# Shaping a nanobody against an ArnR1-like winged helix protein

A tyrosine stands on a helix lined with acidic side chains, offering an aromatic ring on a largely charged surface. It belongs to the target, an ArnR1-like winged helix-turn-helix domain-containing protein from Nitrososphaerota.

Target sequence: MRQEKRHKLQLFYEILCAIEDDAAHNEVARPTHVQHSTRLSYDKMMNHFSELEEKGMIHRVSGLVAITAKGRKFVEQYDELTRLIESAGL

Starting nanobody: EVQLLESGGGEVQPGGSLRLSCAASGFTLSVANMHWYRQAPGKQREWVSTIFASGSTTYAESVKGRFTISRDNAKNTLYLQMSSLRAEDTAVYYCARIRSSPGLQYVWGQGTLVTVKP

Co-folded model of the target and the binder:
Amino acid sequence: MRQEKRHKLQLFYEILCAIEDDAAHNEVARPTHVQHSTRLSYDKMMNHFSELEEKGMIHRVSGLVAITAKGRKFVEQYDELTRLIESAGL
Amino acid sequence: EVQLLESGGGEVQPGGSLRLSCAASGFTLSVANMHWYRQAPGKQREWVSTIFASGSTTYAESVKGRFTISRDNAKNTLYLQMSSLRAEDTAVYYCARIRSSPGLQYVWGQGTLVTVKP
Repeated sequence: MRQEKRHKLQLFYEILCAIEDDAAHNEVARPTHVQHSTRLSYDKMMNHFSELEEKGMIHRVSGLVAITAKGRKFVEQYDELTRLIESAGL
Repeated sequence: EVQLLESGGGEVQPGGSLRLSCAASGFTLSVANMHWYRQAPGKQREWVSTIFASGSTTYAESVKGRFTISRDNAKNTLYLQMSSLRAEDTAVYYCARIRSSPGLQYVWGQGTLVTVKP
């Protein structure tokens, strides 16, 4: 059976979470760890990095990636929406 | 391994105060959105408060103005300051770390019991 495709917003959320998790001490994350955590091909991950960078949600630092305040706000809003949906029984 | 350990529960009179603590290990608390939930006997678990990684806070309407969520990043510890306690606040209180994808994923502590008695 084919794996179910993730929606773009879900993928962005998962990428940003993976960046936060790998970056806990130094505020930068390694792309290979993000790739492994999200189960994306390298090319797909890099395309998403480019889009997230254009939207101001991440930035590149010497071959590493960092989440921005805008990116963290997106993660916060995504989690809040999910919690509200759960509380409504949906 | 990510672990959460709540403490500070006990018996208190109506109008009283308690401070709950949640010691976190296996991750840096300040980079996570952290939550308090509670579950009264025979009831479903309900959300109480959230502190976001940014430091912003939100509260359930039933506790606004009475409860304050906070953290001490140096101690890797989450707090819930409860005041003006009421009988309906009686519950087991849990701290939680949540991720919303690929599905809703919780890490819970074991909980700490708060009992508000006349």

That tyrosine is Tyr78. At the start, the binder's CDR3 loop lies against it and reaches target Glu14, Glu20, Asp21 and Glu86, while CDR1 meets target Asp79 and CDR2 meets target Glu76. Every structure and outcome here is computed, and none is measured. Each variant is built on the template, the best design so far.

## Asn33 to Ser, Ile98 to Thr, Leu104 to Phe, Tyr106 to Leu

Binder Asn33 hydrogen-bonds to target Asp79, which Ile98 only grazes. Binder Leu104 and Tyr106 both engage target Glu86. The modelled interaction gets much stronger, and this variant becomes the template.

In a shifted pose, Thr98 nestles against target Tyr13, Tyr78 and Thr82 and joins Ser33 in bonding to Asp79. Phe104 covers target Tyr78, Leu81 and Ile85, while Leu106 rests on Thr82 and Glu86. Burying that hydrophobic patch probably helps, though no swap is tested alone.

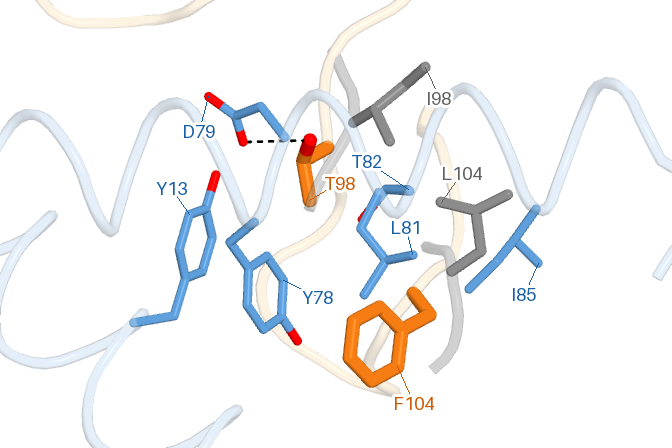
Leu104 to Phe and Ile98 to Thr (old side chains gray, new orange) with target Tyr13, Tyr78, Asp79 and Ile85 (blue). Only one of the repeated predictions is pictured each time, with dashes for its possible hydrogen bonds; some don't hold up in repeat predictions, and the text doesn't count them.

## Thr50 to Leu, Pro102 to Arg, Phe104 to Met

Binder Thr50 and Pro102 skim target Arg83 and Gln10, respectively, and Phe104 occupies the hydrophobic patch. These swaps leave the modelled interaction much weaker. Met104 still covers the patch, but Arg102 approaches target Arg39, so charge repulsion is a plausible cause.

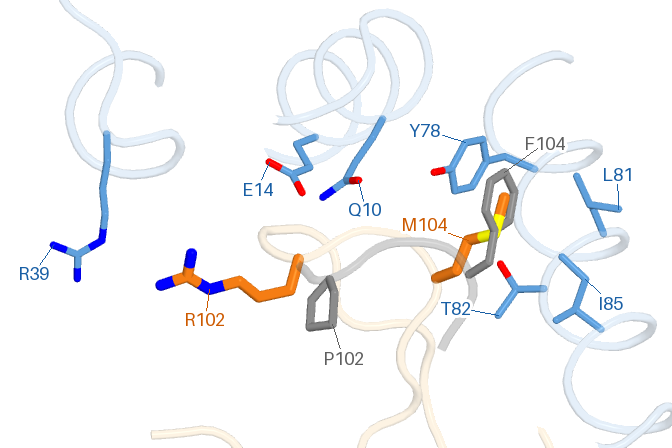
Phe104 to Met and Pro102 to Arg, with target Arg39, Tyr78 and Ile85.

## Val31 to Arg, Phe52 to Lys, Gly103 to Thr, Gln105 to Ser

Val31 lies against target Glu20 and Phe52 against Glu76. The binder's Gly103 backbone bonds to target Gln10, and Gln105 brushes Thr82. The predicted interaction weakens sharply. No reliable pose emerges, so contacts cannot explain why.

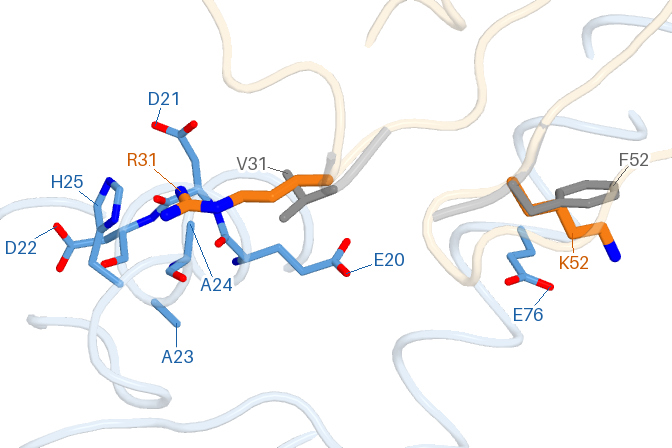
Val31 to Arg and Phe52 to Lys, with target Glu20, Asp21 and Glu76.

## Ser33 to Thr, Thr98 to Val, Ser100 to Arg, Leu106 to Met

Ser33 and Thr98 share target Asp79, the Ser100 backbone bonds to target Gln10, and Leu106 covers Thr82 and Glu86. Here the modelled interaction gets weaker.

The pose moves, and Arg100 forms salt bridges with target Glu20 and Asp21. However, Val98 lacks the hydroxyl that bonded to Asp79, and both it and Met106 make only light contact. Those losses may outweigh the new bridges.

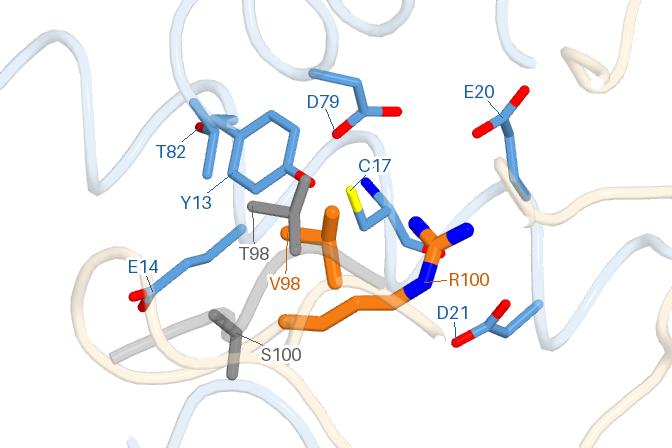
Ser100 to Arg and Thr98 to Val, with target Tyr13, Glu20, Asp21 and Asp79.

## Val31 to Thr, Ala53 to Val, Gly103 to Arg, Phe104 to Pro

Binder Ala53 has no steady partner, while Val31, Gly103 and Phe104 meet target Glu20, Gln10 and the hydrophobic patch. A much weaker modelled interaction follows. Pro104 leaves the patch bare, and binder Thr98 loses both target tyrosines. Removing a glycine beside a new proline probably distorts the loop.

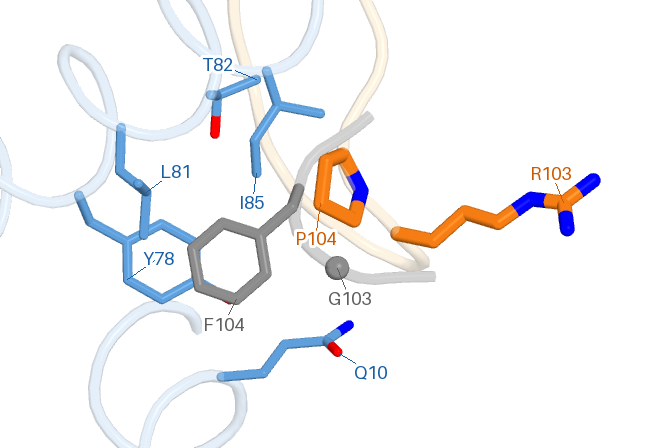
Phe104 to Pro and Gly103 to Arg, with target Gln10, Tyr78 and Ile85.

## Val31 to Ile, Gln105 to His, Leu106 to His

Val31 contacts target Glu20, Gln105 grazes Thr82, and Leu106 spans Thr82 and Glu86. The modelled interaction weakens. The binder shifts, bringing Ile31 onto target Ala24, and neither histidine finds a lasting partner. Binder His35 and Tyr37 also release target Arg83 and Glu86, suggesting that this edge loosens.

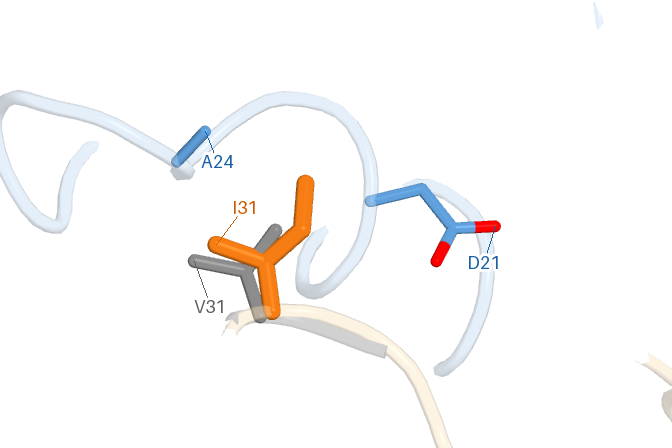
Val31 to Ile, with target Asp21 and Ala24.

## Val31 to Thr, Thr98 to Pro, Phe104 to Leu

Val31 sits on target Glu20, Thr98 engages both target tyrosines and Asp79, and Phe104 fills the patch. The modelled interaction is essentially unchanged, and the template stays.

Leu104 covers the same patch, Pro98 leans on target Asp79, and Thr31 reaches target Glu20, Asp21 and Ala24. Leucine seems an adequate substitute, and added contacts may offset those Thr98 supplied.

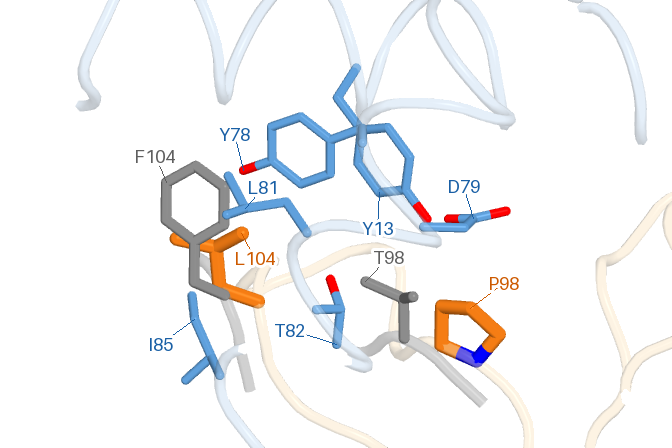
Phe104 to Leu and Thr98 to Pro, with target Tyr78, Asp79 and Ile85.

## Val31 to Thr, Ser100 to Arg, Pro102 to Gly

Val31 touches target Glu20, and the Ser100 backbone bonds to target Gln10, which Pro102 skims. The modelled interaction gets stronger, so all three swaps enter the template.

Thr31 hydrogen-bonds to target Asp21, and Arg100 lies along target Tyr13 and Cys17 to form a salt bridge with the same aspartate. Unlike the earlier arginine variant, this one keeps binder Thr98 and Leu106, which may let the bridge pay off. Gly102 could add useful flexibility.

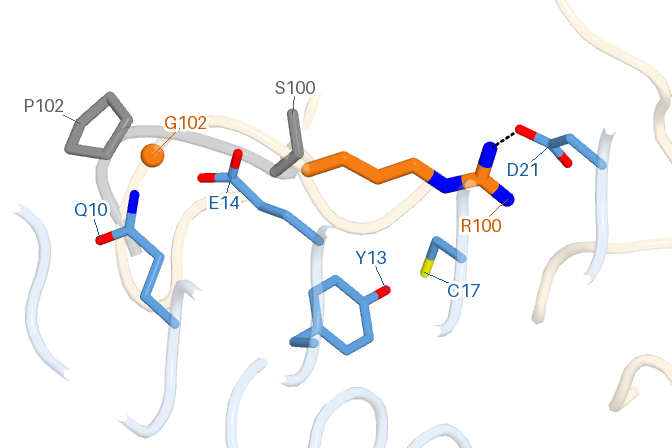
Ser100 to Arg and Pro102 to Gly, with target Tyr13, Cys17 and Asp21.

## Phe104 to Trp, Gln105 to Leu, Leu106 to Lys

All three binder residues touch target Thr82, with Phe104 also on the patch and Leu106 on Glu86. The predicted interaction becomes far weaker. In an altered pose, Lys106 pairs with target Glu86, but Trp104 retains only Thr82. The larger ring may not fit, and one salt bridge seems poor compensation.

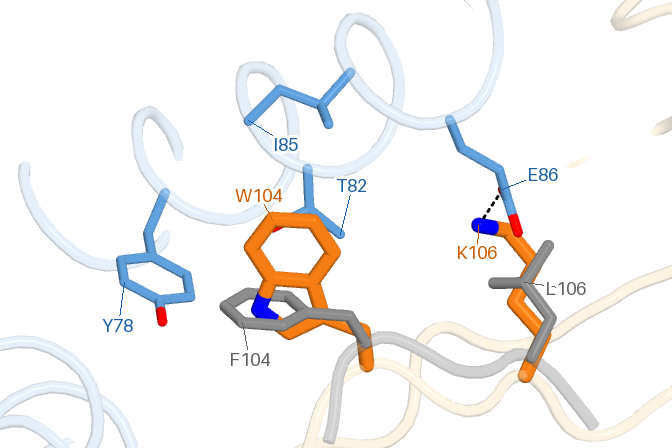
Phe104 to Trp and Leu106 to Lys, with target Tyr78, Thr82 and Glu86.

## Ser33 to Ile, Gly102 to Phe, Gly103 to Ala, Phe104 to Asn

Ser33 bonds to target Asp79, both glycines brush target Gln10 and Tyr78, and Phe104 covers the patch. The modelled interaction is much weaker, with no dependable pose. Losing a hydroxyl, loop flexibility and a hydrophobic ring could each contribute.

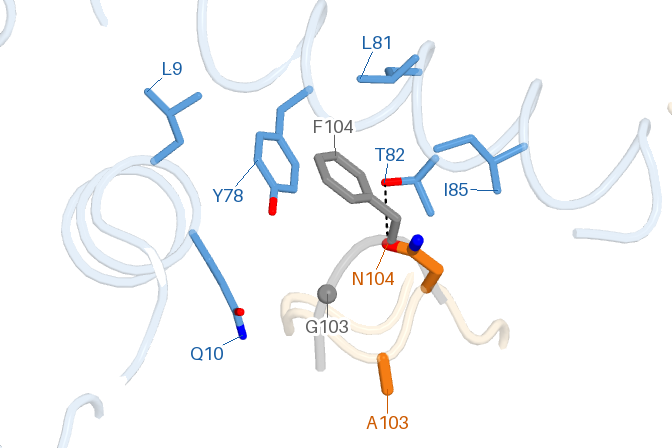
Phe104 to Asn and Gly103 to Ala, with target Gln10, Tyr78 and Leu81.

## Arg100 to Tyr, Ser101 to Asp, Gly102 to Lys

Arg100 pairs with target Asp21, Ser101 skims target Gln10 and Glu14, and Gly102 skims Gln10 and Tyr78. Together the swaps greatly weaken the predicted interaction. The pose is uncertain, but removing a positive charge and adding a negative one plausibly suits this acidic helix poorly.

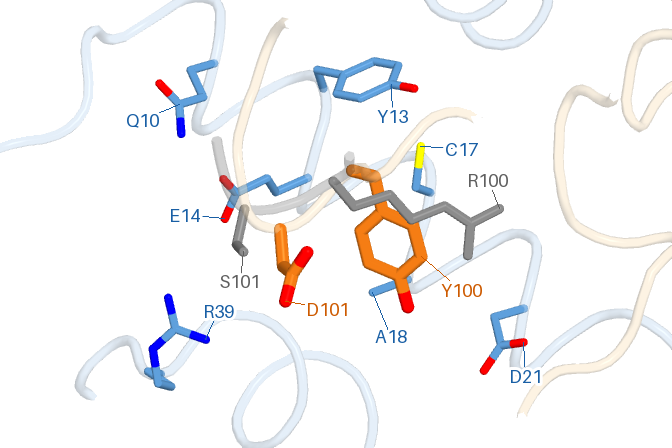
Arg100 to Tyr and Ser101 to Asp, with target Glu14, Cys17 and Asp21.

## Ser101 to Gly, Gln105 to Pro, Leu106 to Met

Binder Ser101 and Gln105 make glancing contacts, while Leu106 rests on target Thr82 and Glu86. The modelled interaction comes out far weaker. Met106 keeps both partners and adds target Arg83, but binder Thr98 loses the tyrosines and Thr31 its bond to Asp21. Changed backbone preferences may unsettle the loop.

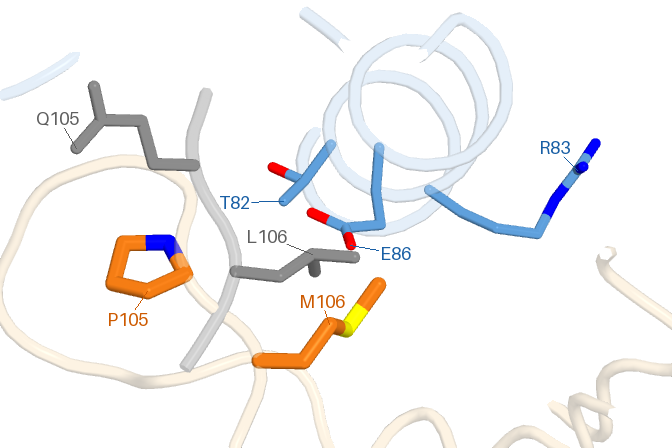
Leu106 to Met and Gln105 to Pro, with target Thr82, Arg83 and Glu86.

## Ser33 to Ile, Ser101 to Asp, Phe104 to Tyr

Ser33 holds target Asp79, Ser101 lies near target Glu14, and Phe104 sits on the patch. The predicted interaction weakens greatly, and the binder cannot be placed reliably. Ile33 and Asp101 each appear in an earlier variant with that result, making both suspects and leaving Tyr104 hard to judge.

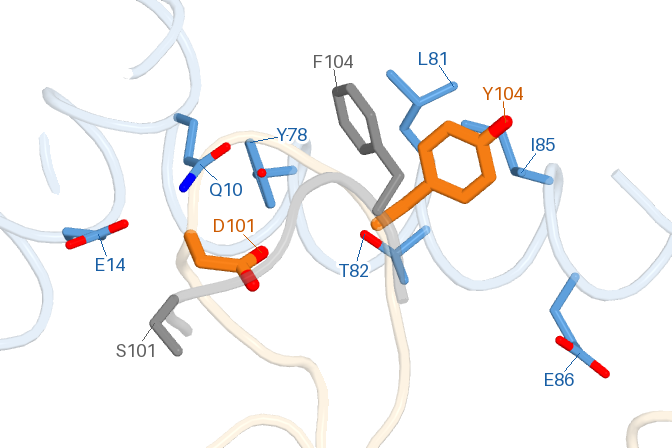
Phe104 to Tyr and Ser101 to Asp, with target Glu14, Tyr78 and Ile85.

## Thr50 to Asp, Phe52 to His, Arg100 to Trp, Gly103 to Leu

Thr50 grazes target Arg83, Phe52 meets Glu76, Arg100 bridges to Asp21, and Gly103 brushes Gln10 and Tyr78. The result is a weaker modelled interaction.

As the pose shifts, Asp50 pairs with target Arg83 and His52 bonds to Asp79. Trp100 moves to target Arg6, Thr38 and Arg39. These gains apparently fail to replace the original arrangement around Asp21.

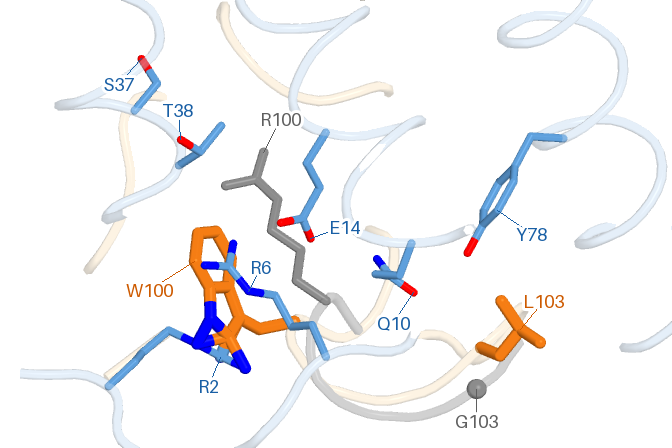
Arg100 to Trp and Gly103 to Leu, with target Arg6, Thr38 and Tyr78.

## Thr50 to Tyr, Thr98 to Asn, Gly103 to Leu, Gln105 to Thr

Thr98 engages target Tyr13, Tyr78, Asp79 and Thr82, while the other three binder residues touch lightly. The modelled interaction gets much weaker. Asn98 keeps Tyr13 and bonds to Thr82 but gives up Tyr78 and Asp79. Tyr50 reaches target Glu80 and Arg83, perhaps displacing binder His35, which loses Arg83.

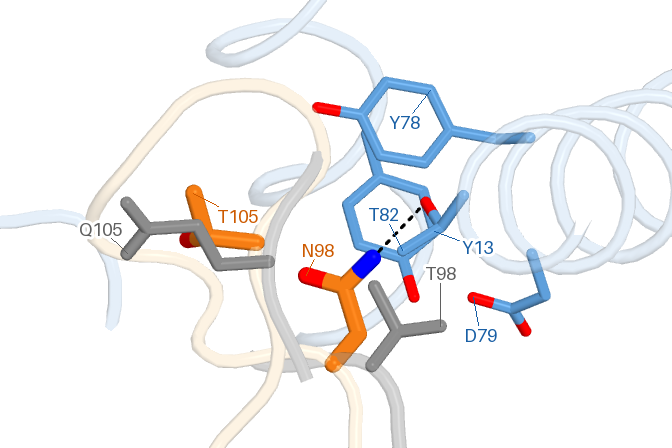
Thr98 to Asn and Gln105 to Thr, with target Tyr13, Tyr78, Asp79 and Thr82.

## Phe52 to Arg, Thr98 to Gly, Arg99 to Asp, Ser101 to Gly

Phe52 rests on target Glu76 and Thr98 against the tyrosines. Binder Arg99 has no steady partner, and Ser101 only faint ones. The predicted interaction is far weaker. Arg52 gains a salt bridge to target Glu80, but Gly98 probably leaves a gap, and Asp99 brings negative charge toward an acidic surface.

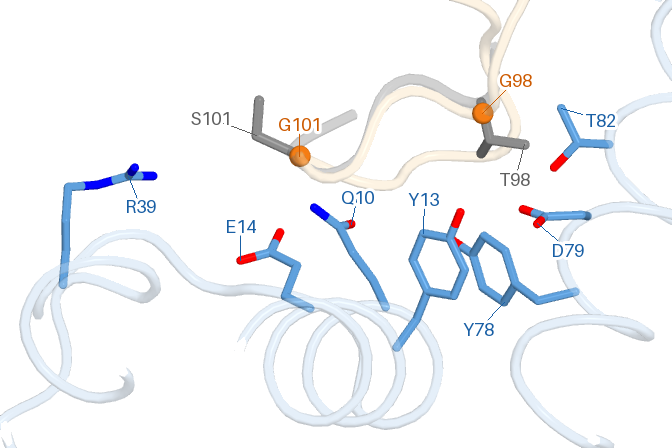
Thr98 to Gly and Ser101 to Gly, with target Gln10, Tyr13 and Asp79.

## Ser33 to Asn, Arg100 to Asn, Ser101 to Asp, Phe104 to Leu

Ser33 and Arg100 hold target Asp79 and Asp21, Ser101 skims Glu14, and Phe104 covers the patch. The modelled interaction weakens steeply, leaving no trustworthy pose. Since binder Asn33 and Leu104 are accommodated in earlier designs, the charge changes are the likelier cause.

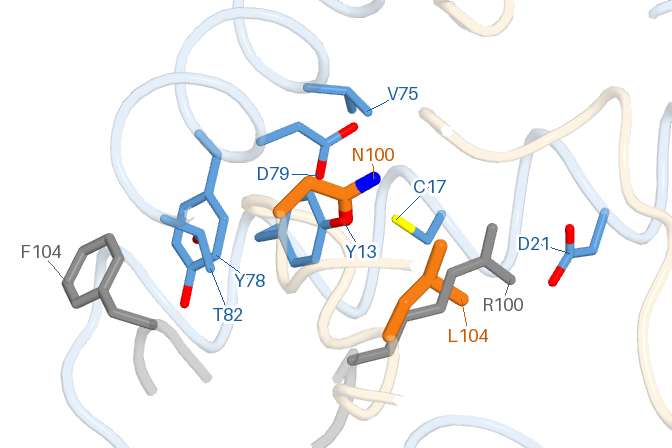
Phe104 to Leu and Arg100 to Asn, with target Tyr13, Asp21 and Tyr78.

## The resulting design and what the target wants

The best design comes from the eighth variant. It combines Val31 to Thr, Asn33 to Ser, Ile98 to Thr, Ser100 to Arg, Pro102 to Gly, Leu104 to Phe and Tyr106 to Leu. Its modelled interaction is much stronger than the starting one, with moderate confidence in the interface.

Final sequence: EVQLLESGGGEVQPGGSLRLSCAASGFTLSTASMHWYRQAPGKQREWVSTIFASGSTTYAESVKGRFTISRDNAKNTLYLQMSSLRAEDTAVYYCARTRRSGGFQLVWGQGTLVTVKP

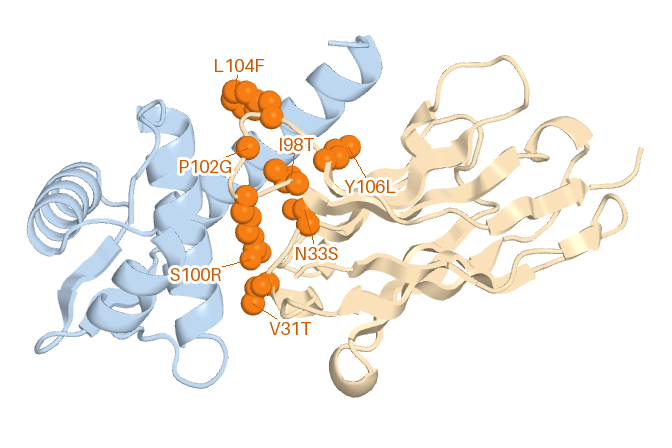
The final complex, with the target pale blue, the binder pale orange and changed side chains as orange spheres.

The predictions favor small hydroxyl side chains at binder positions 33 and 98, beside target Asp79, although proline at 98 is tolerated in one combination. They favor phenylalanine, or perhaps leucine, at 104 over target Tyr78, Leu81 and Ile85, and leucine at 106 against Thr82 and Glu86. Binder Thr31 and Arg100 together suit target Asp21. Around this core, binder His35, Tyr37, Trp47, Phe52 and Trp108 lie against target Glu76, Arg83 and Glu86.

The predictions disfavor variants with aspartate at binder position 101, positive or bulky residues at 102, replacements for Gly103, or proline at 104 or 105. Because swaps always come in groups, these preferences remain inferences. The recurring pattern is that a new salt bridge accompanies a stronger modelled interaction only when the central packing survives.